Mutating a minibinder against a tautomerase-like protein

A phenylalanine sits on a helix of the target, a 4-oxalocrotonate tautomerase-like domain-containing protein. It is the only phenylalanine in the binding site, which also takes in a neighboring strand and nearby loops. Every effect on binding described here is a prediction drawn from modeled structures, with nothing measured.

Target sequence: MDWGHPGEPTGTRGGRRAQRPPLATESRSTDMPIVTVQQGPRSVELKRELVKQITDAFVDAYRIPAETVQVWIQEFPADSWGAAGKLTADK

Starting binder, 66 residues: SNNFKIIPLQVSPSGKKILFEVKDEDGNAVLYLVFKQKGNKIKKVYSGADKAAAEAAFAAAEEDDD

Here is the predicted structure of the unmutated complex.
């Protein structure tokens, strides 16, 4: 009996064997970029401009259609983030 | 994968100039963006992979643009 090579059970057992294709994680990150911006609060008008300018920067840098670019903005007021052990609101 | 994080590397005291560093999922800096605000508009001052050039553009950009 060969338990001497453990960790290689044969094949499939009654379900789909999801062989994770390496392609999605190994393809260029620029196929459908999701761009997350962390910043302090700003007006919606400035955020509209920011989304436009970041989208244009990715289009120009990677030659991809603007419709493939997602921009996500996470706003953090000063009482919601810190650095070097101090909350930003306490600096 | 296709997730990028953009963090402010430098922000002027007024908040009207910002240098963004764009990192891929492996943590590699792949793009630098310098923006400046004028009113409700944002202008792109620099876009490229050269950090030192982006820092120079940030330093040189004037906040009262016209």
């Amino acid at each position: 009996m060969d338990w001497g090579h453990p960790g290689e059970p044969t094949g499939t057992r009654g379900g789909r064997r999801a062989q994770r294709p390496p392609l999605a994680t190994e393809s260029r990150s620029t196929d459908m970029p999701i761009v997350t911006v962390q910043q302090g609060p700003r007006s919606v008008e400035l955020k509209r401009e920011l989304v436009k300018q970041i989208t244009d920067a990715f289009v120009d840098a990677y030659r991809i259609p603007a419709e493939t670019v997602q921009v996500w903005i996470q706003e953090f007021p000063a009482d919601s983030w810190g650095a070097a052990g101090k909350l930003t609101a306490d600096k | 994968s296709n997730n990028f994080k953009i963090i402010p590397l430098q922000v002027s005291p007024s908040g009207k100039k910002i240098l963004f560093e764009v990192k891929d999922e492996d943590g590699n800096a792949v793009l630098y963006l310098v923006f400046k605000q004028k009113g409700n508009k944002i202008k792109k001052v620099y876009s490229g992979a050269d950090k030192a050039a982006a820092e120079a553009a940030f330093a040189a950009a004037e906040e009262d643009d016209d």

The binder's first strand pairs with the target's strand through backbone hydrogen bonds to target Ile34, Thr36 and Gln38. Side chains from the binder's four strands cover a largely nonpolar surface that includes target Val35, Val37, Leu50, Ile54 and Phe58. Each trial mutates the running best, initially the starting binder, and is compared with it. Mutations are always in the binder.

The first trial, Phe4Val/Asn40Met, seems to hurt predicted binding badly. On the binder's first strand, Phe4 rests against target Thr30, Pro33, Val35 and Phe58. The smaller valine trades these for target Asp31 and loses the backbone bond to target Thr36, while bonds to target Gln38 and Gln53 vanish elsewhere. In a binder loop, Met40 keeps the contact with target Glu45 and adds Leu46. The missing ring is the likelier culprit, but paired mutations cannot settle that.

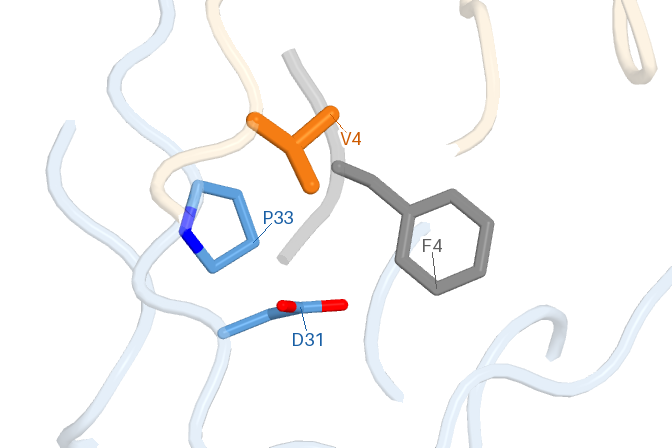
Phe4Val near target Asp31 and Pro33, with the old binder laid onto the new pose, the old side chain gray, the new one orange and target residues blue. Throughout, dashed lines are the polar contacts of just the one model drawn; the text goes by what most predictions agree on, which may be fewer bonds.

With Ser47Thr, the binder is predicted to grip the target about the same. This fourth-strand position only grazes target Ala57, and threonine's extra methyl group does not change that. Serine stays.

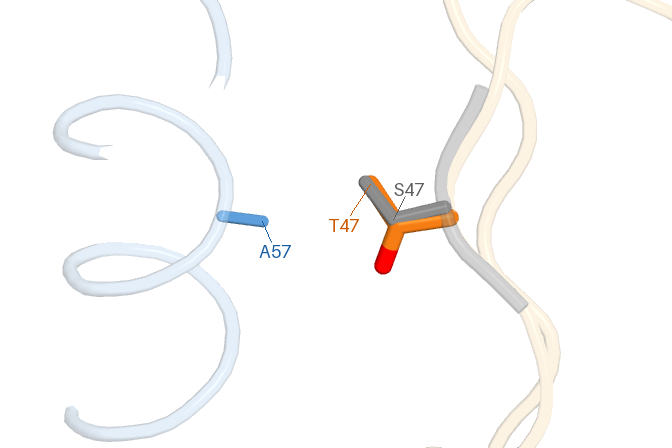
Ser47Thr beside target Ala57.

In terms of predicted binding, Phe4Leu makes the binder far inferior to the running best. The variant has no reliable placement on the target, so its contacts cannot be read. Leucine is nonpolar too, which suggests that this spot needs the size or flat shape of the ring as well as its greasiness.

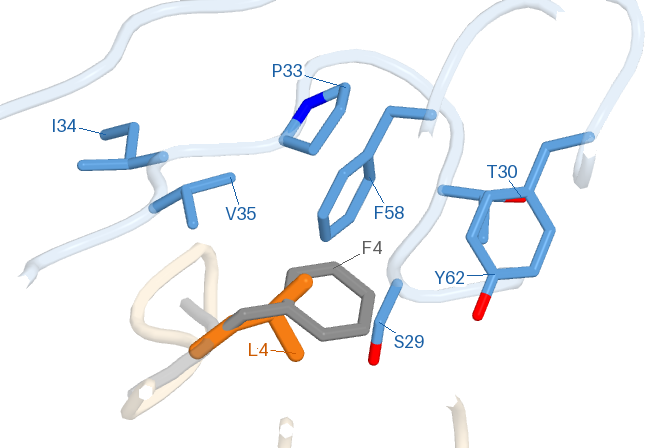
Phe4Leu laid onto the earlier pose, near target Thr30, Pro33, Val35 and Phe58.

Set against the running best, Ile42Asn underperforms in modeled binding. Ile42, on the binder's fourth strand, nestles against Leu46, Glu49, Leu50 and Gln53 of the target helix. Asparagine makes a hydrogen bond to the backbone of target Leu46 but retains packing only with Glu49, and binder Phe35 loses target Ile54. The new polar bond apparently does not repay the lost nonpolar contact.

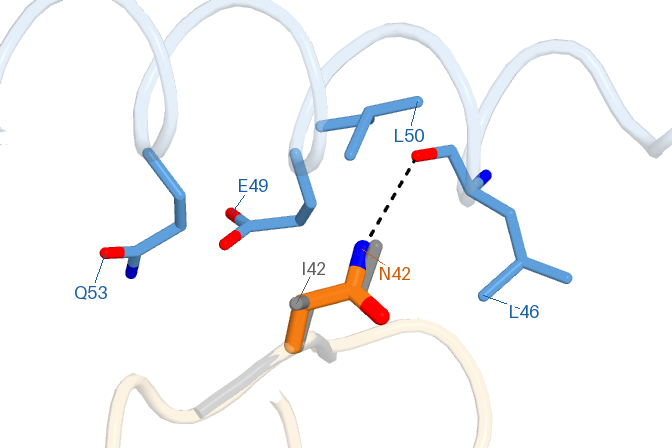
Ile42Asn with target Leu46, Glu49, Leu50 and Gln53.

When introduced into this binder, Phe4Arg impairs predicted binding. The ring's packing disappears, and the position's backbone bonds move from target Ile34 and Thr36 to Met32 and Ile34. Binder Ile6 follows, leaving target Val37 and reaching Pro33. The strand seems to slide by two residues, perhaps because a charged side chain fits poorly where the ring sat.

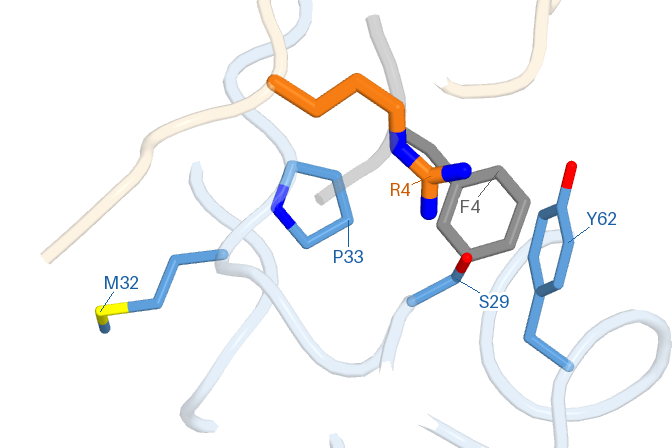
Phe4Arg near target Met32, Pro33 and Tyr62, with the old binder laid onto the new pose.

Here is the takeaway for Ile6Asn: predicted binding deteriorates sharply. Ile6, on the binder's first strand, bridges Val35 and Val37 of the target strand and Ile54 of the target helix. Asparagine keeps only Val37 of these and loses the backbone bond to target Gln38. Burying an amide among hydrocarbon side chains is generally costly, which may explain the drop.

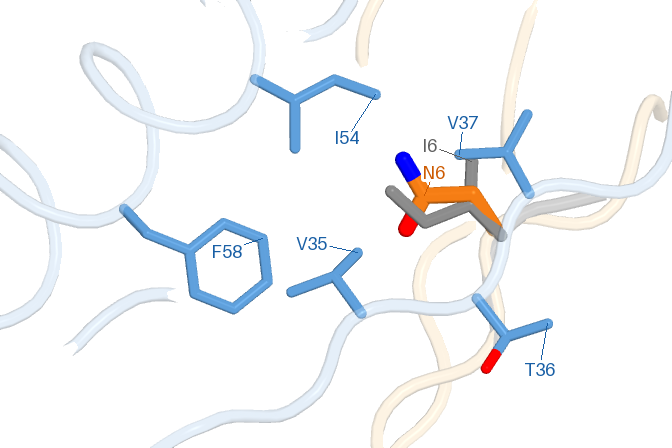
Ile6Asn among target Val35, Thr36, Val37, Ile54 and Phe58.

The Asn3Ile/Asn40Phe change seems to hurt computed binding. First-strand position 3 skims target Ile34 before and after, and loop position 40 stays against target Glu45. Both side chains become nonpolar without finding new partners, and the contacts do not explain the decline.

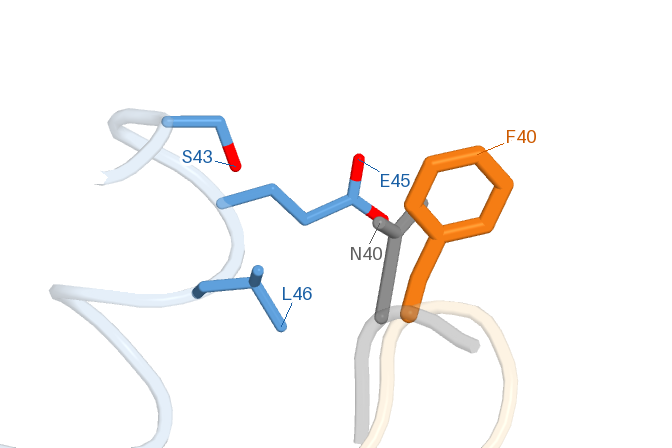
Asn40Phe beside target Ser43, Glu45 and Leu46.

With Ile42Lys, the binder is expected to grip the target much worse. Lysine still lies against target Glu49 and Leu50, but it gives up Leu46 and Gln53 and brings a positive charge near target Arg42. Binder Gly15 loses its hydrogen bond to that arginine, binder Ile6 its bond to target Gln38, and binder Phe20 its contact with target Val37. Repulsion on top of lost packing could be why lysine fares worse than asparagine here.

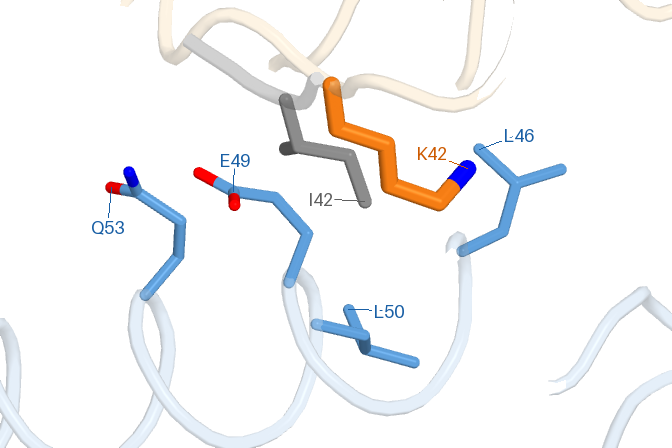
Ile42Lys with target Leu46, Glu49, Leu50 and Gln53.

As far as modeled binding goes, Val30Met leaves the binder inferior to the running best. Either side chain at this third-strand position only brushes target Tyr62, so the contacts offer no clear reason.

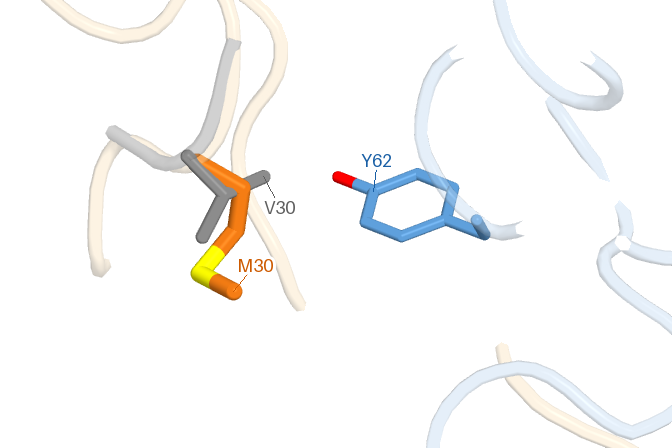
Val30Met beside target Tyr62.

The Phe4Asn variant underperforms the running best by a wide margin in predicted binding. As with leucine, no dependable bound arrangement emerges. A small polar amide presumably cannot replace the broad nonpolar face that phenylalanine offers to target Pro33, Val35 and Phe58.

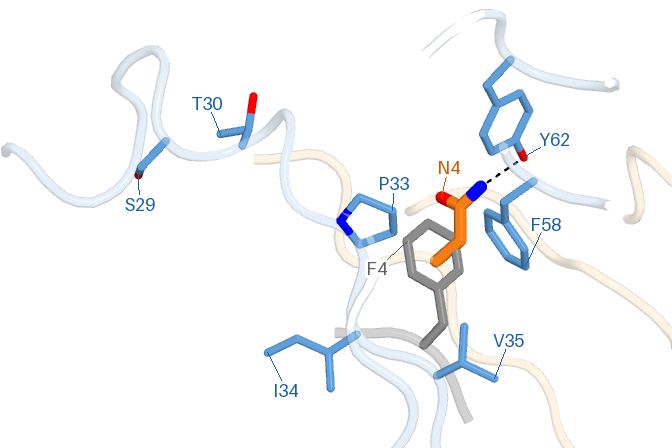
Phe4Asn near target Thr30, Pro33, Val35 and Phe58.

Introduced together, Asn2Arg/Phe4Arg impair computed binding. Both arginines form salt bridges with target Asp31, but the ring's packing is gone and the pose shifts, as it does with Phe4Arg alone. The backbone bond of binder loop position 2 moves from target Ile34 to Met32, and binder Ile6 exchanges target Val37 and Ile54 for Phe58. Charge pairing at the edge of the site seems a poor substitute for the original nonpolar fit.

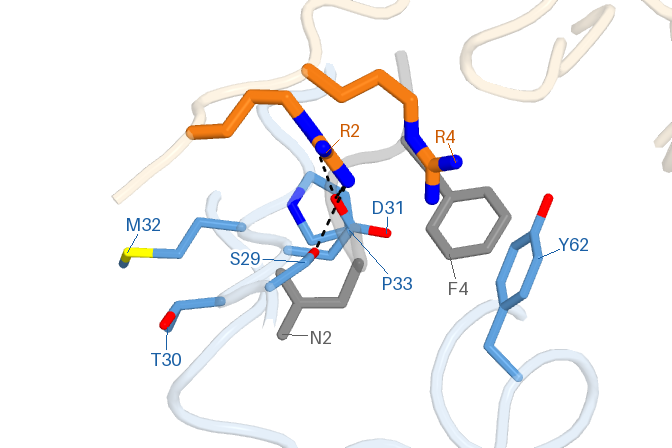
Asn2Arg/Phe4Arg near target Asp31, Met32 and Pro33, with the old binder laid onto the new pose.

For Phe35Trp, the takeaway is that predicted binding holds steady. Either ring on the binder's third strand covers target Leu50, Gln53 and Ile54. With the larger one the pose shifts: binder Leu31 gains target Ala57, but hydrogen bonds to target Gln38 and Arg42 are lost, as is binder Phe20's contact with target Val37. Gains and losses may roughly cancel, and Phe35 stays.

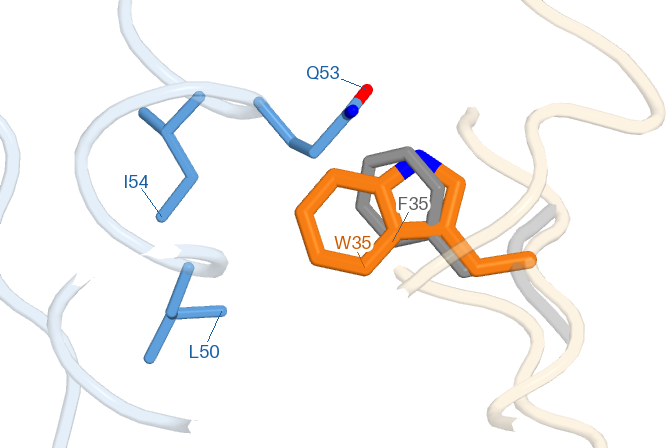
Phe35Trp against target Leu50, Gln53 and Ile54, with the old binder laid onto the new pose.

The Ser1Tyr change appears to hurt modeled binding. The serine at the binder's tip has no lasting partner, whereas tyrosine leans on target Met32 and Ile34. These contacts do not account for the result, a reminder that touching more of the target need not help.

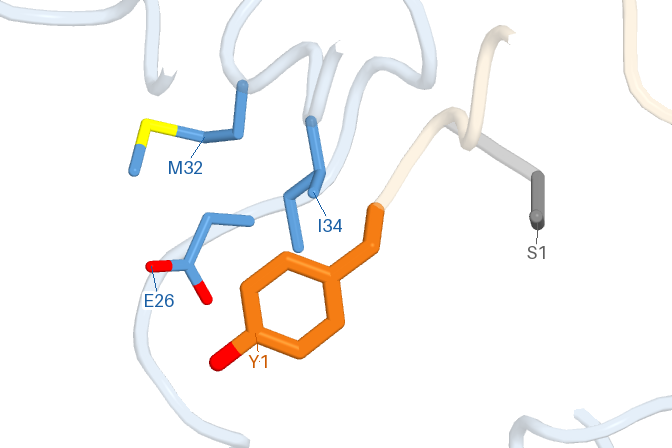
Ser1Tyr near target Glu26, Met32 and Ile34, with the old binder laid onto the new pose.

With Phe20Trp, the binder is predicted to grip the target better. On the second strand, phenylalanine meets target Val37 and Leu50, while tryptophan meets only Val37. Elsewhere, binder Leu31 gains target Phe58, and binder Gly15 loses its bond to target Arg42. The bulkier ring may seat the sheet more favorably on the helix, although the contacts alone do not show why it wins. Phe20Trp is carried forward as the running best.

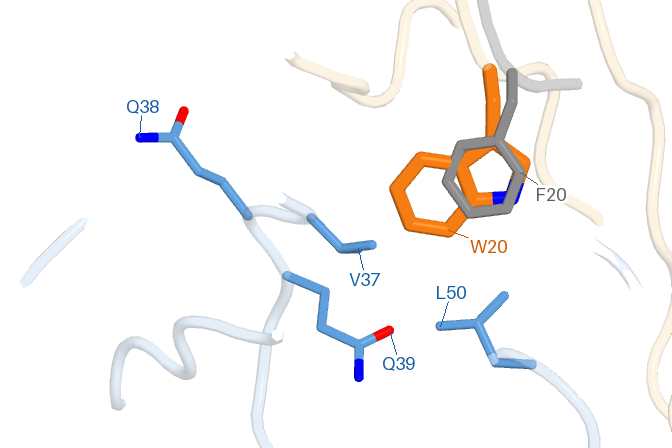
Phe20Trp with target Val37, Gln38, Gln39 and Leu50.

In expected binding, Lys5Glu puts the binder on par with the running best. This first-strand lysine grazes target Thr36, and glutamate grazes both Thr36 and Gln38. Reversing the charge probably matters little beside these uncharged residues, and the mutation is not kept.

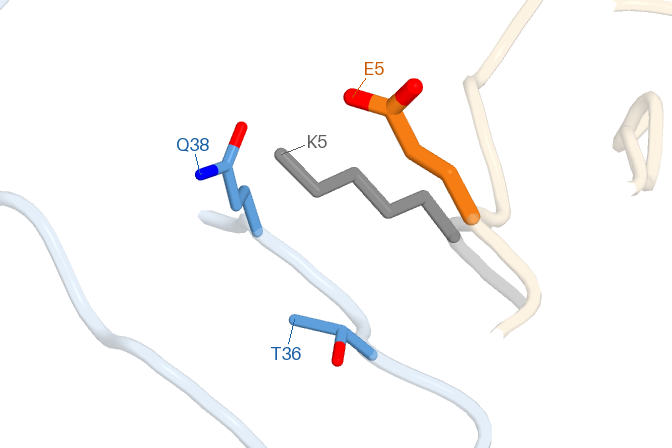
Lys5Glu beside target Thr36 and Gln38.

Compared with the running best, Ile6Met comes out ahead in predicted binding. Methionine keeps the same partners, target Val35, Val37 and Ile54, and the backbone bond to target Thr36. Unlike asparagine it is nonpolar, and its flexible, unbranched chain may fit that space better than isoleucine does. Met6 joins Trp20 in the running best.

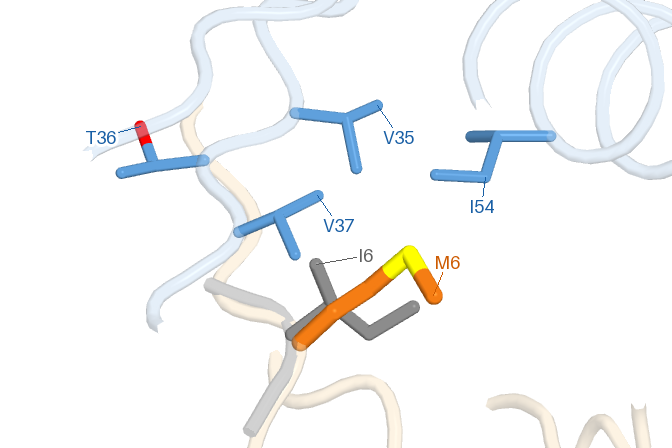
Ile6Met among target Val35, Thr36, Val37 and Ile54.

When introduced into this binder, Lys5Ile/Ile42Leu improves predicted binding. Ile5, a residue well suited to strands, settles against target Thr36, which lysine only skimmed. Leu42 still covers target Leu46, Glu49 and Leu50 and keeps both backbone hydrogen bonds, though it stops packing against target Gln53. Binder Ser1 and Asn2 gain hydrogen bonds to target Thr30 and Asp31, respectively, and binder Phe4 reaches target Tyr62. Meanwhile, binder Phe35 loses target Ile54, and binder Lys44 loses its salt bridge to target Asp60. Neither mutation can be credited alone, and both are carried forward.

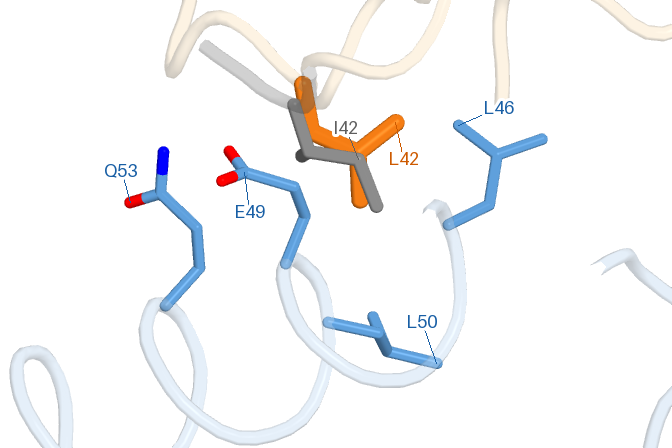
Ile42Leu with target Leu46, Glu49, Leu50 and Gln53.

The best design overall carries Lys5Ile/Ile6Met/Phe20Trp/Ile42Leu. It is predicted to bind far better than the starting binder, and its interface is modeled with confidence.

Final sequence: SNNFIMIPLQVSPSGKKILWEVKDEDGNAVLYLVFKQKGNKLKKVYSGADKAAAEAAFAAAEEDDD

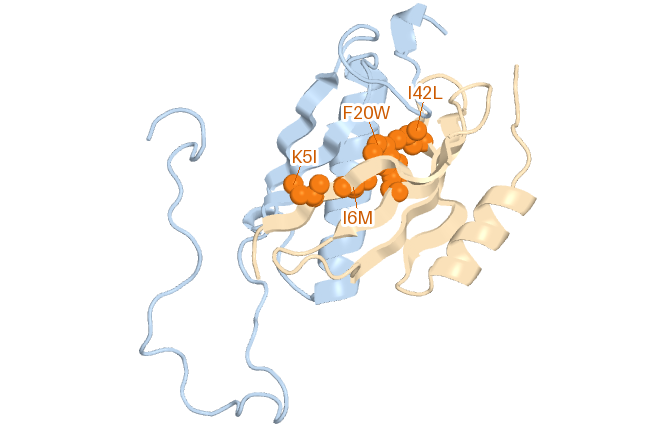
The whole final complex, with the target pale blue, the binder pale orange and side chains that differ from the start as orange spheres.

For this target, the predictions favor a binder that pairs its first strand with target Ile34, Thr36 and Gln38 and lays nonpolar side chains across the strand and helix. Binder positions 4, 6 and 42 appear to carry the interface. Position 4 prefers phenylalanine to every replacement tried, set against target Pro33, Val35 and Phe58. Position 6 favors a nonpolar chain, with methionine the best of those tried, and position 42 favors isoleucine or leucine against target Leu46 and Leu50. Around this core, binder position 20 does better with tryptophan, position 35 accepts phenylalanine or tryptophan, and Ile5 is favored in combination with Leu42.

The predictions argue against removing the ring at binder position 4, placing polar side chains in the core, or bringing positive charge near target Arg42. They also give no support to larger nonpolar residues at binder positions 1, 3, 30 and 40, or to peripheral salt bridges gained at the expense of core packing.